# Shaping a nanobody against a RelE/StbE family toxin

The target was a bacterial mRNA interferase of the RelE/StbE family, the toxin of a type II toxin-antitoxin system.

Target sequence: MIVSFQHRGLEEYFKTGSKRGIQPQHANKLSRVLSVLDQATTIEPILRIPGYRAHELVGDRKGFWSVRITGNWRVIFRFVGEDVELVDYLDYH

Starting nanobody (VHH): EVQLVESGGGLVQPGGSLTLSCAASGFTFSIDIMAWYRQAPGKKRELVAYIFDDGHTDYMKSVKGRFTISRDNAKNSVYLQMNSLRAEDTAVYYCAAIGLSSMELYWGQGTLVTVSS

Co-folded model of the target and the binder:
Amino acid sequence: MIVSFQHRGLEEYFKTGSKRGIQPQHANKLSRVLSVLDQATTIEPILRIPGYRAHELVGDRKGFWSVRITGNWRVIFRFVGEDVELVDYLDYH
Amino acid sequence: EVQLVESGGGLVQPGGSLTLSCAASGFTFSIDIMAWYRQAPGKKRELVAYIFDDGHTDYMKSVKGRFTISRDNAKNSVYLQMNSLRAEDTAVYYCAAIGLSSMELYWGQGTLVTVSS
């Protein structure tokens, strides 16, 4: 279950469906990724999803995982037990 | 209950073409992603191509421009058009289906493609 966000626009989209704080062309992909994260209890099923390019981050974000949305845009997150926390949405230029 | 059945494998000459088909049955939920994987003798199974229910696709580098994945959502079927076949395309090809709501990956039993003179 997703228990926290670092991105307010993404949190609003998850909770209310408002696209105000996200890129509208990402809405369908973000909805699918958020549904996956809300159901996930471990990383293993996510690693097998084609096209997500899920991987663990290094350096200052060690312990976080990254999923590709499109181009350089990513959703990143961390597990806390069987829950997902600190979900963020950012452009890796 | 849940089944994926591949068909269309066989022997073909280099430069030839084949169409693989896969029919999914027994699913009570939407299939978000359908994919083709392949496994050559003595090698790991590798992702060949995938297609989302909205039509988004991608391919492994060695098959881009030669292979085309498509799906028919009404029939829960996925197809792989393989053109300009090469000997290195010889493998057992597996159909896969992923429902993102269940987060489960389902496999077919595979169909053999042999590219040889």

Numbering is sequential along each chain, not by an antibody scheme. The target site centred on a loop comprising I49, P50, G51, Y52 and R53. Around it lay helical residues, including K29, R32, V36, Q39, P45 and R48, and a strand bearing R68 and T70, so nonpolar surface was mixed with positive charge. All structures and binding outcomes here were predicted by computation, and none was measured.

## Design 1: Y to N at position 50

The starting nanobody served as the current lead. Its Y50, in CDR2, rested against target P50 and G51. With asparagine there, predicted binding was greatly reduced, and no reliable pose emerged. In this setting, the interface apparently depended on the ring's coverage of the loop.

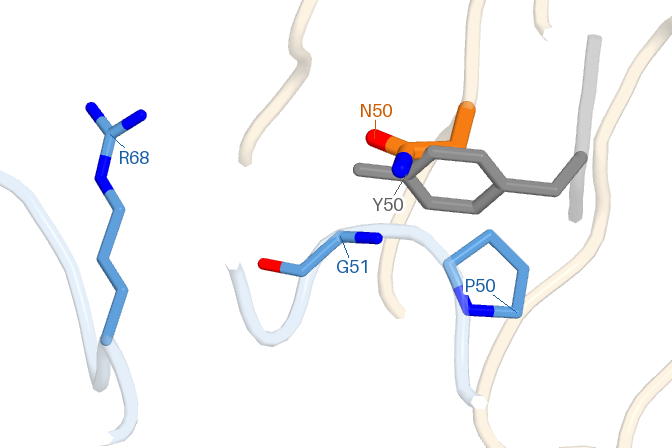
Y to N at binder position 50, with the old side chain gray, the new one orange, and target P50, G51 and R68 blue. In every panel, a dashed line is a polar contact in that particular model; a bond that most other predictions lack is treated as absent in the text.

## Design 2: M to T at position 103

Binder M103, in CDR3, lay across target V36, Q39, A40 and P45. The threonine variant came out behind in the prediction and could not be placed with confidence. A short, branched side chain probably could not match methionine's flexible reach.

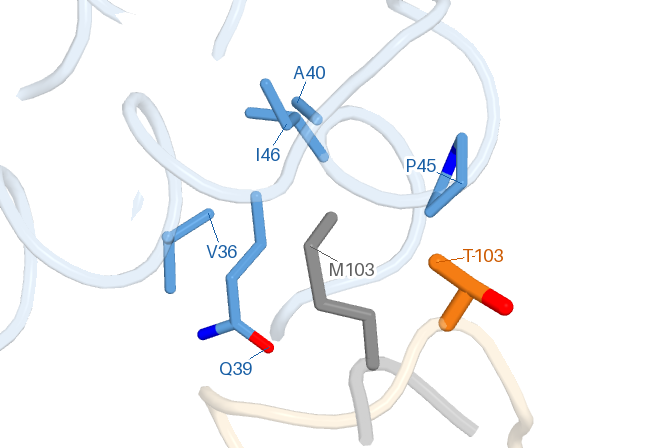
M to T at position 103, laid onto the earlier pose beside target V36, Q39, A40 and P45.

## Design 3: Y to A at position 50 and D to N at position 54

In CDR2, Y50 covered target P50 and G51, while binder D54 only grazed target R32. The predicted effect of the pair was negative, and the pose was uncertain. Losing the ring, the charge or both could have been responsible.

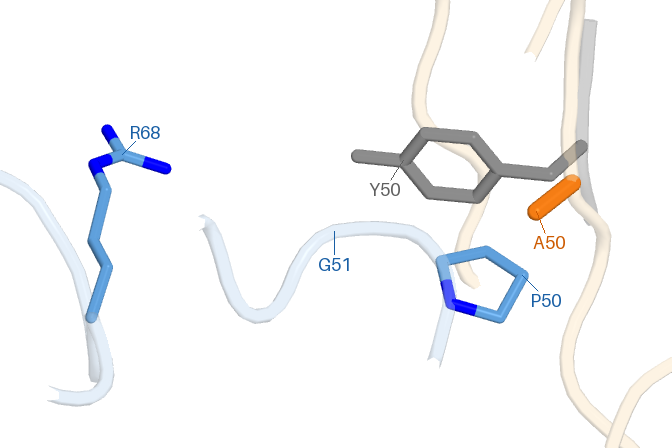
Y to A at position 50, near target P50, G51 and R68.

## Design 4: Y to F at position 50 and S to T at position 101

These mutations took the hydroxyl from binder Y50, beside target P50 and G51, and added a methyl group to CDR3 residue S101, whose backbone hydrogen-bonded to target Q39. Together they were expected to reduce affinity. No dependable pose explained why, and neither mutation was tested alone.

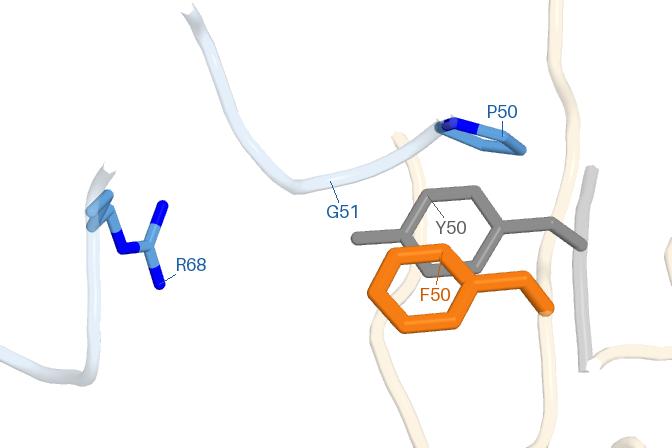
Y to F at position 50, with target P50, G51 and R68.

## Design 5: I to Y at position 33

Binder I33, in CDR1, sat against target P50. Tyrosine was predicted to be severely damaging and left the binding mode unresolved. Its long ring may have been too bulky so close to the loop.

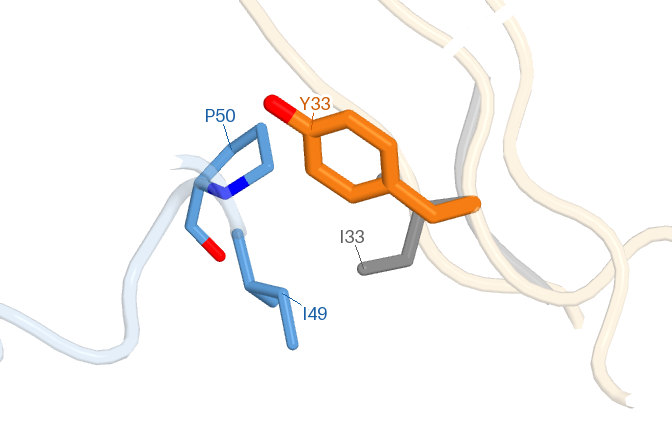
I to Y at position 33, overlaid on the earlier pose with target I49 and P50.

## Design 6: D to S at position 53

CDR2 residue D53 formed a salt bridge with target R32. Serine reduced predicted binding and yielded no trustworthy pose. The likely cost was the charge pairing, which a neutral hydroxyl cannot supply.

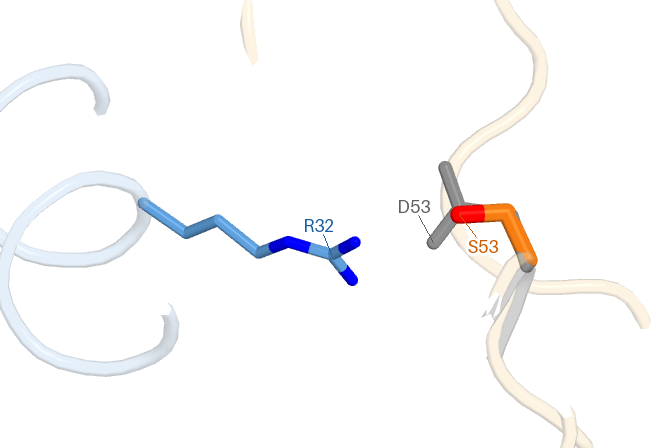
D to S at position 53, placed in the earlier pose beside target R32.

## Design 7: L to V at position 100

Binder L100, in CDR3, nestled among target R32, V36 and I49. The predicted effect of valine was negative, with no settled placement. Although also hydrophobic, valine is shorter and may have failed to span these residues.

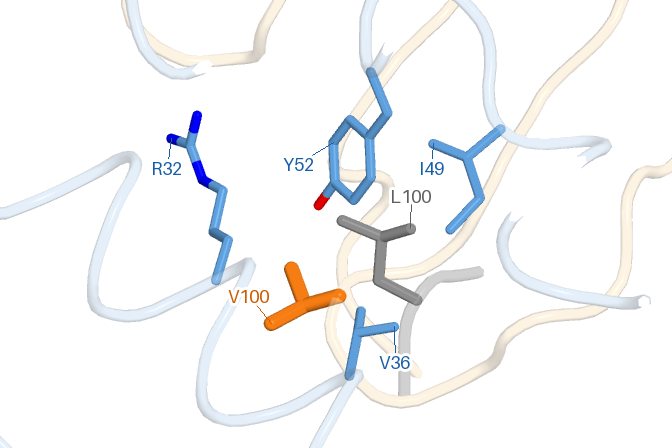
L to V at position 100, among target R32, V36, I49 and Y52.

## Design 8: I to F at position 33

Phenylalanine replaced the CDR1 isoleucine that touched target P50. This design fell behind in the prediction, and its pose was unreliable. Since phenylalanine lacks tyrosine's hydroxyl, the ring itself seemed a poor fit here.

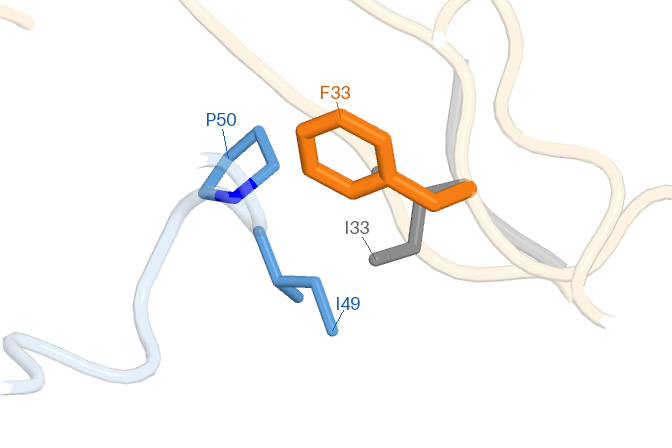
I to F at position 33, superimposed on the earlier pose with target I49 and P50.

## Design 9: I to Y at position 33 and S to Y at position 101

Binder I33 contacted target P50, and the backbone of binder S101 bonded to target Q39. With tyrosine at both positions, predicted binding dropped sharply and no clear pose was found. The mutation at 33 had done comparable harm alone, so the role of 101 remained unknown.

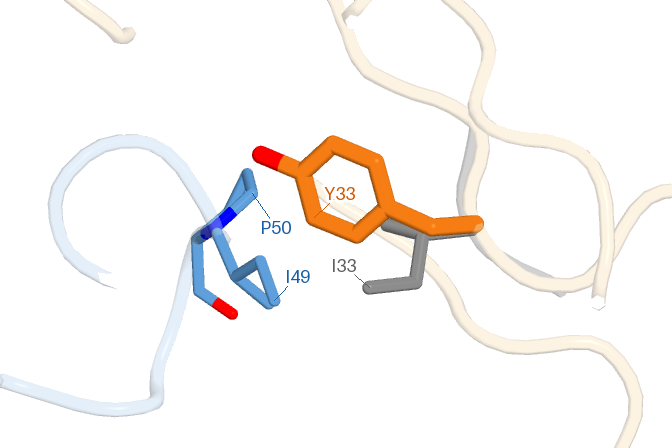
I to Y at position 33, laid onto the earlier pose near target I49 and P50.

## Design 10: H to E at position 56 and I to Y at position 98

H56, in CDR2, had no lasting contact with the target, while I98, in CDR3, touched target P50. The double mutant came out ahead in the prediction and became the current lead.

Binder E56 formed a salt bridge with target K29, binder Y98 lay against target I49 and P50, and binder A35 now met that proline too. Complementary charge and broader packing were both plausible contributors, but their effects could not be separated.

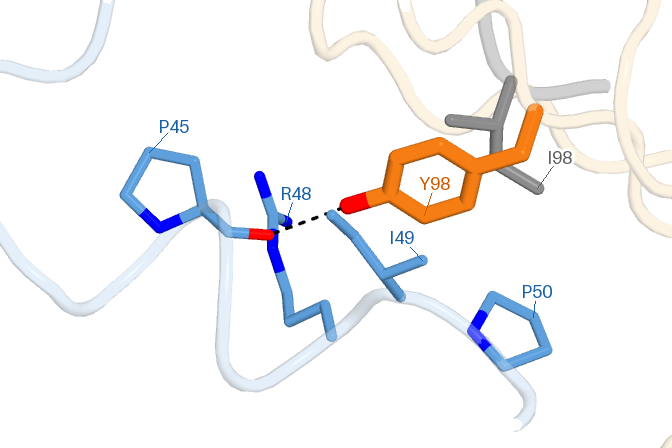
I to Y at position 98, with target P45, R48, I49 and P50.

## Design 11: M to T at position 103

In the new lead, M103 contacted target Q39, A40 and P45. Threonine was expected to reduce affinity. Of those partners it kept only P45, and binder A35 lost target P50. New packing of binder D32 on target R32 and binder F52 on target G51 apparently did not offset the shorter reach.

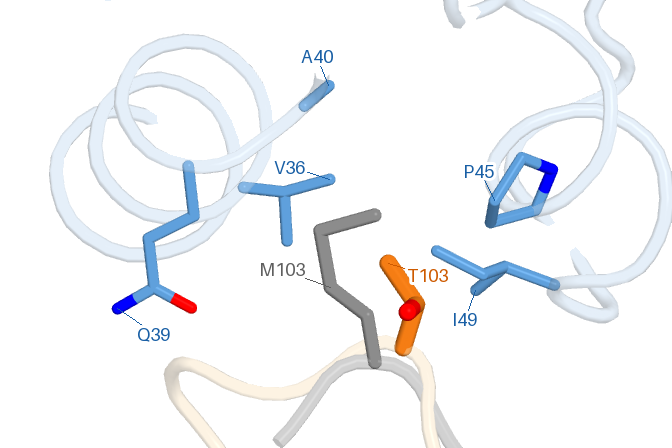
M to T at position 103, near target Q39, A40, P45 and I49.

## Design 12: Y to N at position 50 and M to T at position 103

Binder Y50 lay on target P50 and G51, and binder M103 on target Q39, A40 and P45. Replacing both was predicted to be very damaging, and no credible pose remained. Shrinking both side chains at once may have left too little packing to hold the nanobody in place.

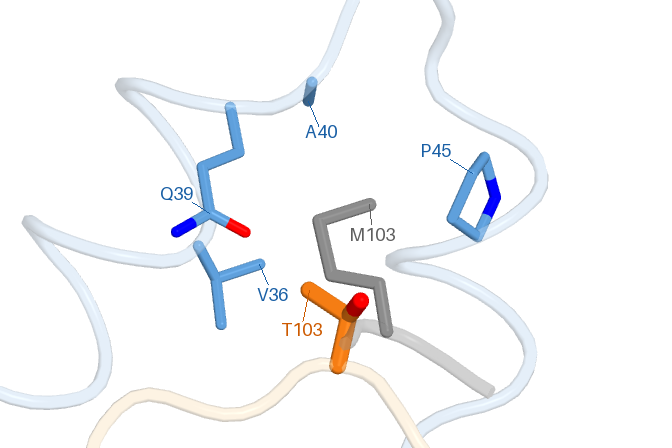
M to T at position 103, beside target V36, Q39, A40 and P45.

## Design 13: D to G at position 53 and Y to N at position 98

Binder D53 paired with target R32, while binder Y98 covered target I49 and P50. This design came out far behind in the prediction, without a well-defined pose. It gave up a charge and an aromatic surface together, and either loss could have mattered.

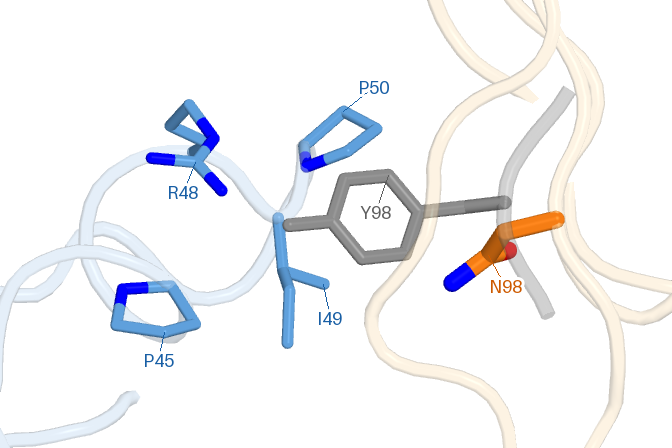
Y to N at position 98, with target P45, R48, I49 and P50.

## Design 14: I to N at position 33

A polar amide replaced binder I33, which leaned on target P50. Predicted binding was reduced. Binder N33 still touched the proline and hydrogen-bonded to its backbone, but binder L100 lost contact with target R32. The new bond perhaps failed to repay the cost of stripping water from the amide.

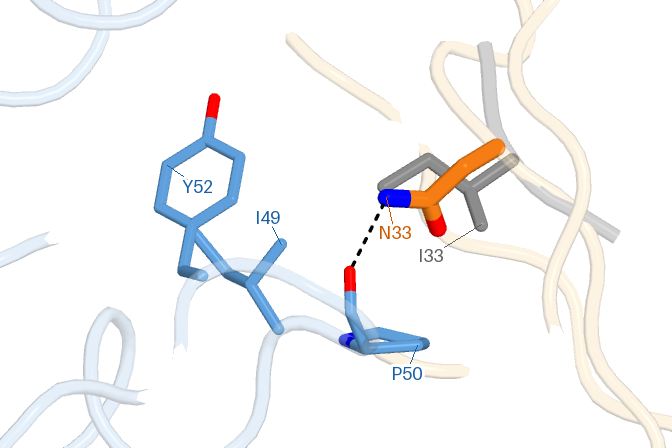
I to N at position 33, near target I49, P50 and Y52.

## Design 15: Y to N at position 50

In the current lead, which carried E56 and Y98, binder Y50 still rested on target P50 and G51. Asparagine was predicted to be advantageous, and this design took the lead.

Binder N50 kept target P50, while binder F52 took over target G51. Binder E56 gained a hydrogen bond to target T70, and the backbone of binder Y59 bonded to target R53, although binder M103 lost target A40 and P45. The smaller residue may have let CDR2 settle closer. Its poor showing in designs 1 and 12 suggested that this required support from M103 and from E56, Y98 or both.

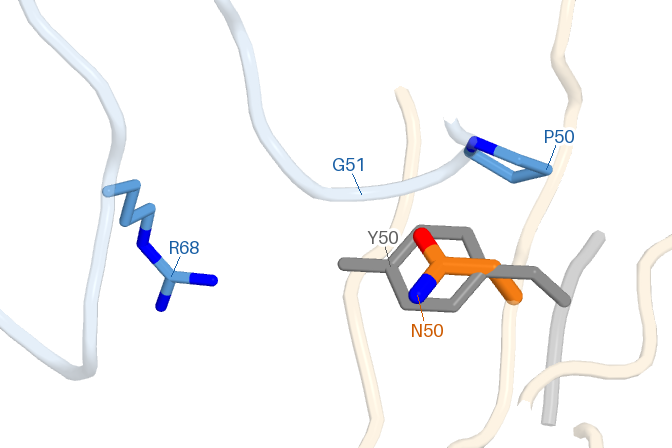
Y to N at position 50, beside target P50, G51 and R68.

## Design 16: L to F at position 105

Binder L105, in CDR3, touched target P50. Phenylalanine was expected to enhance affinity and was carried forward in the current lead. Its ring reached target R48 as well as P50, probably because a flat aromatic face suits both arginine and proline. Binder E56 also gained packing against target T70, and binder L100 against target I49 and Y52.

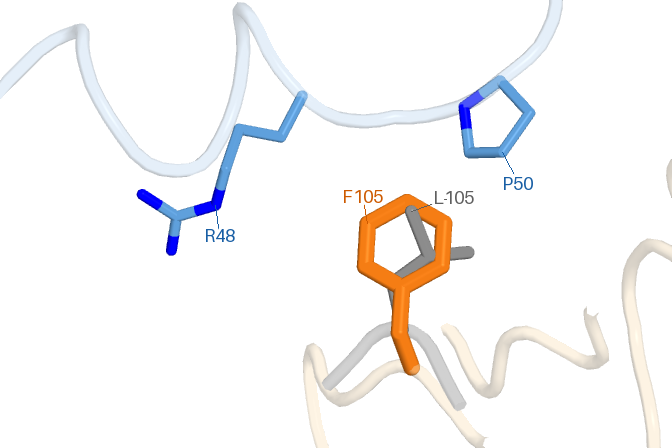
L to F at position 105, with target R48 and P50.

## Design 17: A to G at position 35

Binder A35, in CDR1, only brushed target P50. The predicted effect of glycine was strongly negative, and the complex could not be modelled reliably. So light a contact did not explain the result. Glycine may have loosened the backbone or left a cavity.

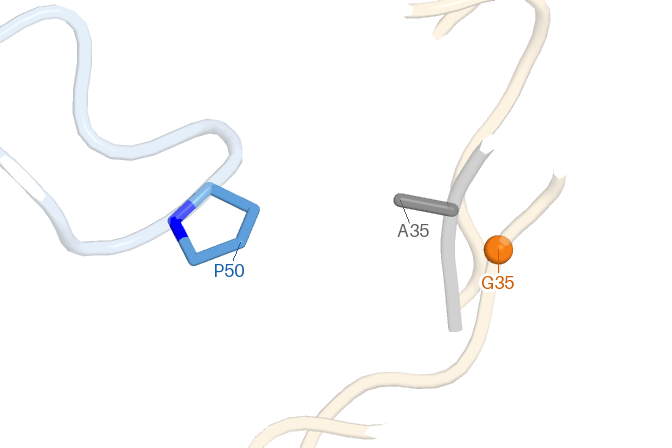
A to G at position 35, next to target P50.

## Design 18: F to W at position 52 and M to T at position 103

F52, in CDR2, lay against target G51 and Y52, and binder M103 against target P45 and I49 in the current lead. The pair reduced predicted binding and was not kept.

The pose shifted, bringing binder W52 against target R32, I49 and Y52 and leaving binder T103 on target P45. Binder D54 gained a salt bridge to target R32, and binder Y98 a hydrogen bond to the backbone of target P45, but binder E56 lost target K29 and T70. Those losses may have outweighed the gains, though tryptophan's own effect was not isolated.

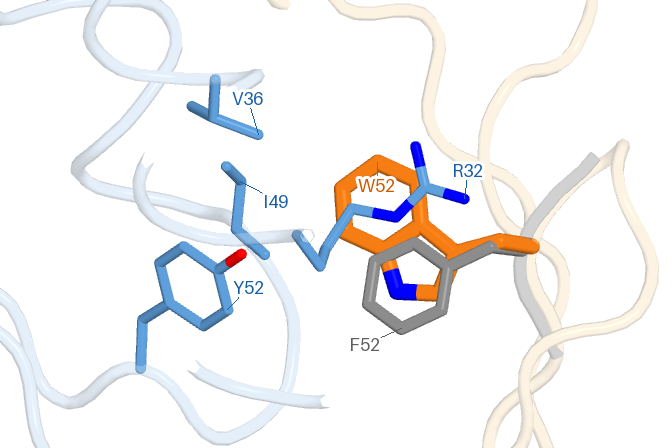
F to W at position 52, with the old binder laid onto the new pose near target R32, V36, I49 and Y52.

## The final design

Design 16 was the best overall and came out far ahead of the start in the prediction. It carried Y to N at position 50, H to E at 56, I to Y at 98 and L to F at 105, and its interface was modelled with confidence.

Final sequence: EVQLVESGGGLVQPGGSLTLSCAASGFTFSIDIMAWYRQAPGKKRELVANIFDDGETDYMKSVKGRFTISRDNAKNSVYLQMNSLRAEDTAVYYCAAYGLSSMEFYWGQGTLVTVSS

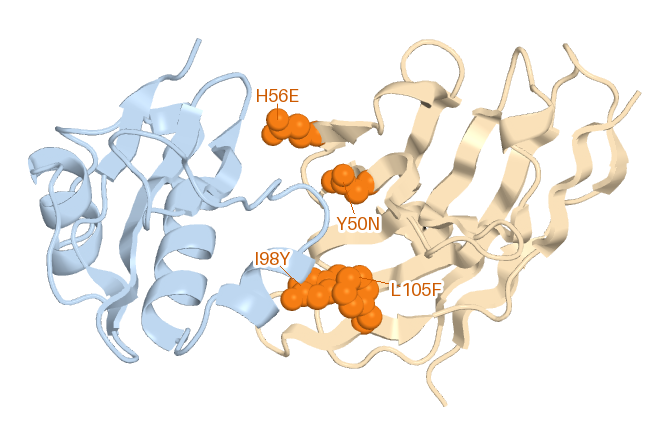
The whole final complex, with the target pale blue, the binder pale orange and side chains differing from the start as orange spheres.

## What this target wants from a binder

The predictions favored close packing around target P50, supplied by binder I33, framework L47, N50, Y98 and F105. Aromatic rings featured at binder positions 98 and 105, whereas 33 did best with isoleucine. Binder F52 covered target G51 and Y52, and the long nonpolar side chains of binder L100 and M103 extended the packing over target I49 to R32 and P45.

Around this core, the favored design met positive charge with acidic residues. Binder D32 and D53 paired with target R32, binder E56 with target K29 and R68, and binder D58 with target R53 and R68.

In the binder, the predictions argued against aromatic rings or asparagine at 33, glycine at 35, loss of the charge at 53, and shorter, branched residues at 100 or 103. At position 50, they favored asparagine over tyrosine only when E56, Y98 and M103 were all present.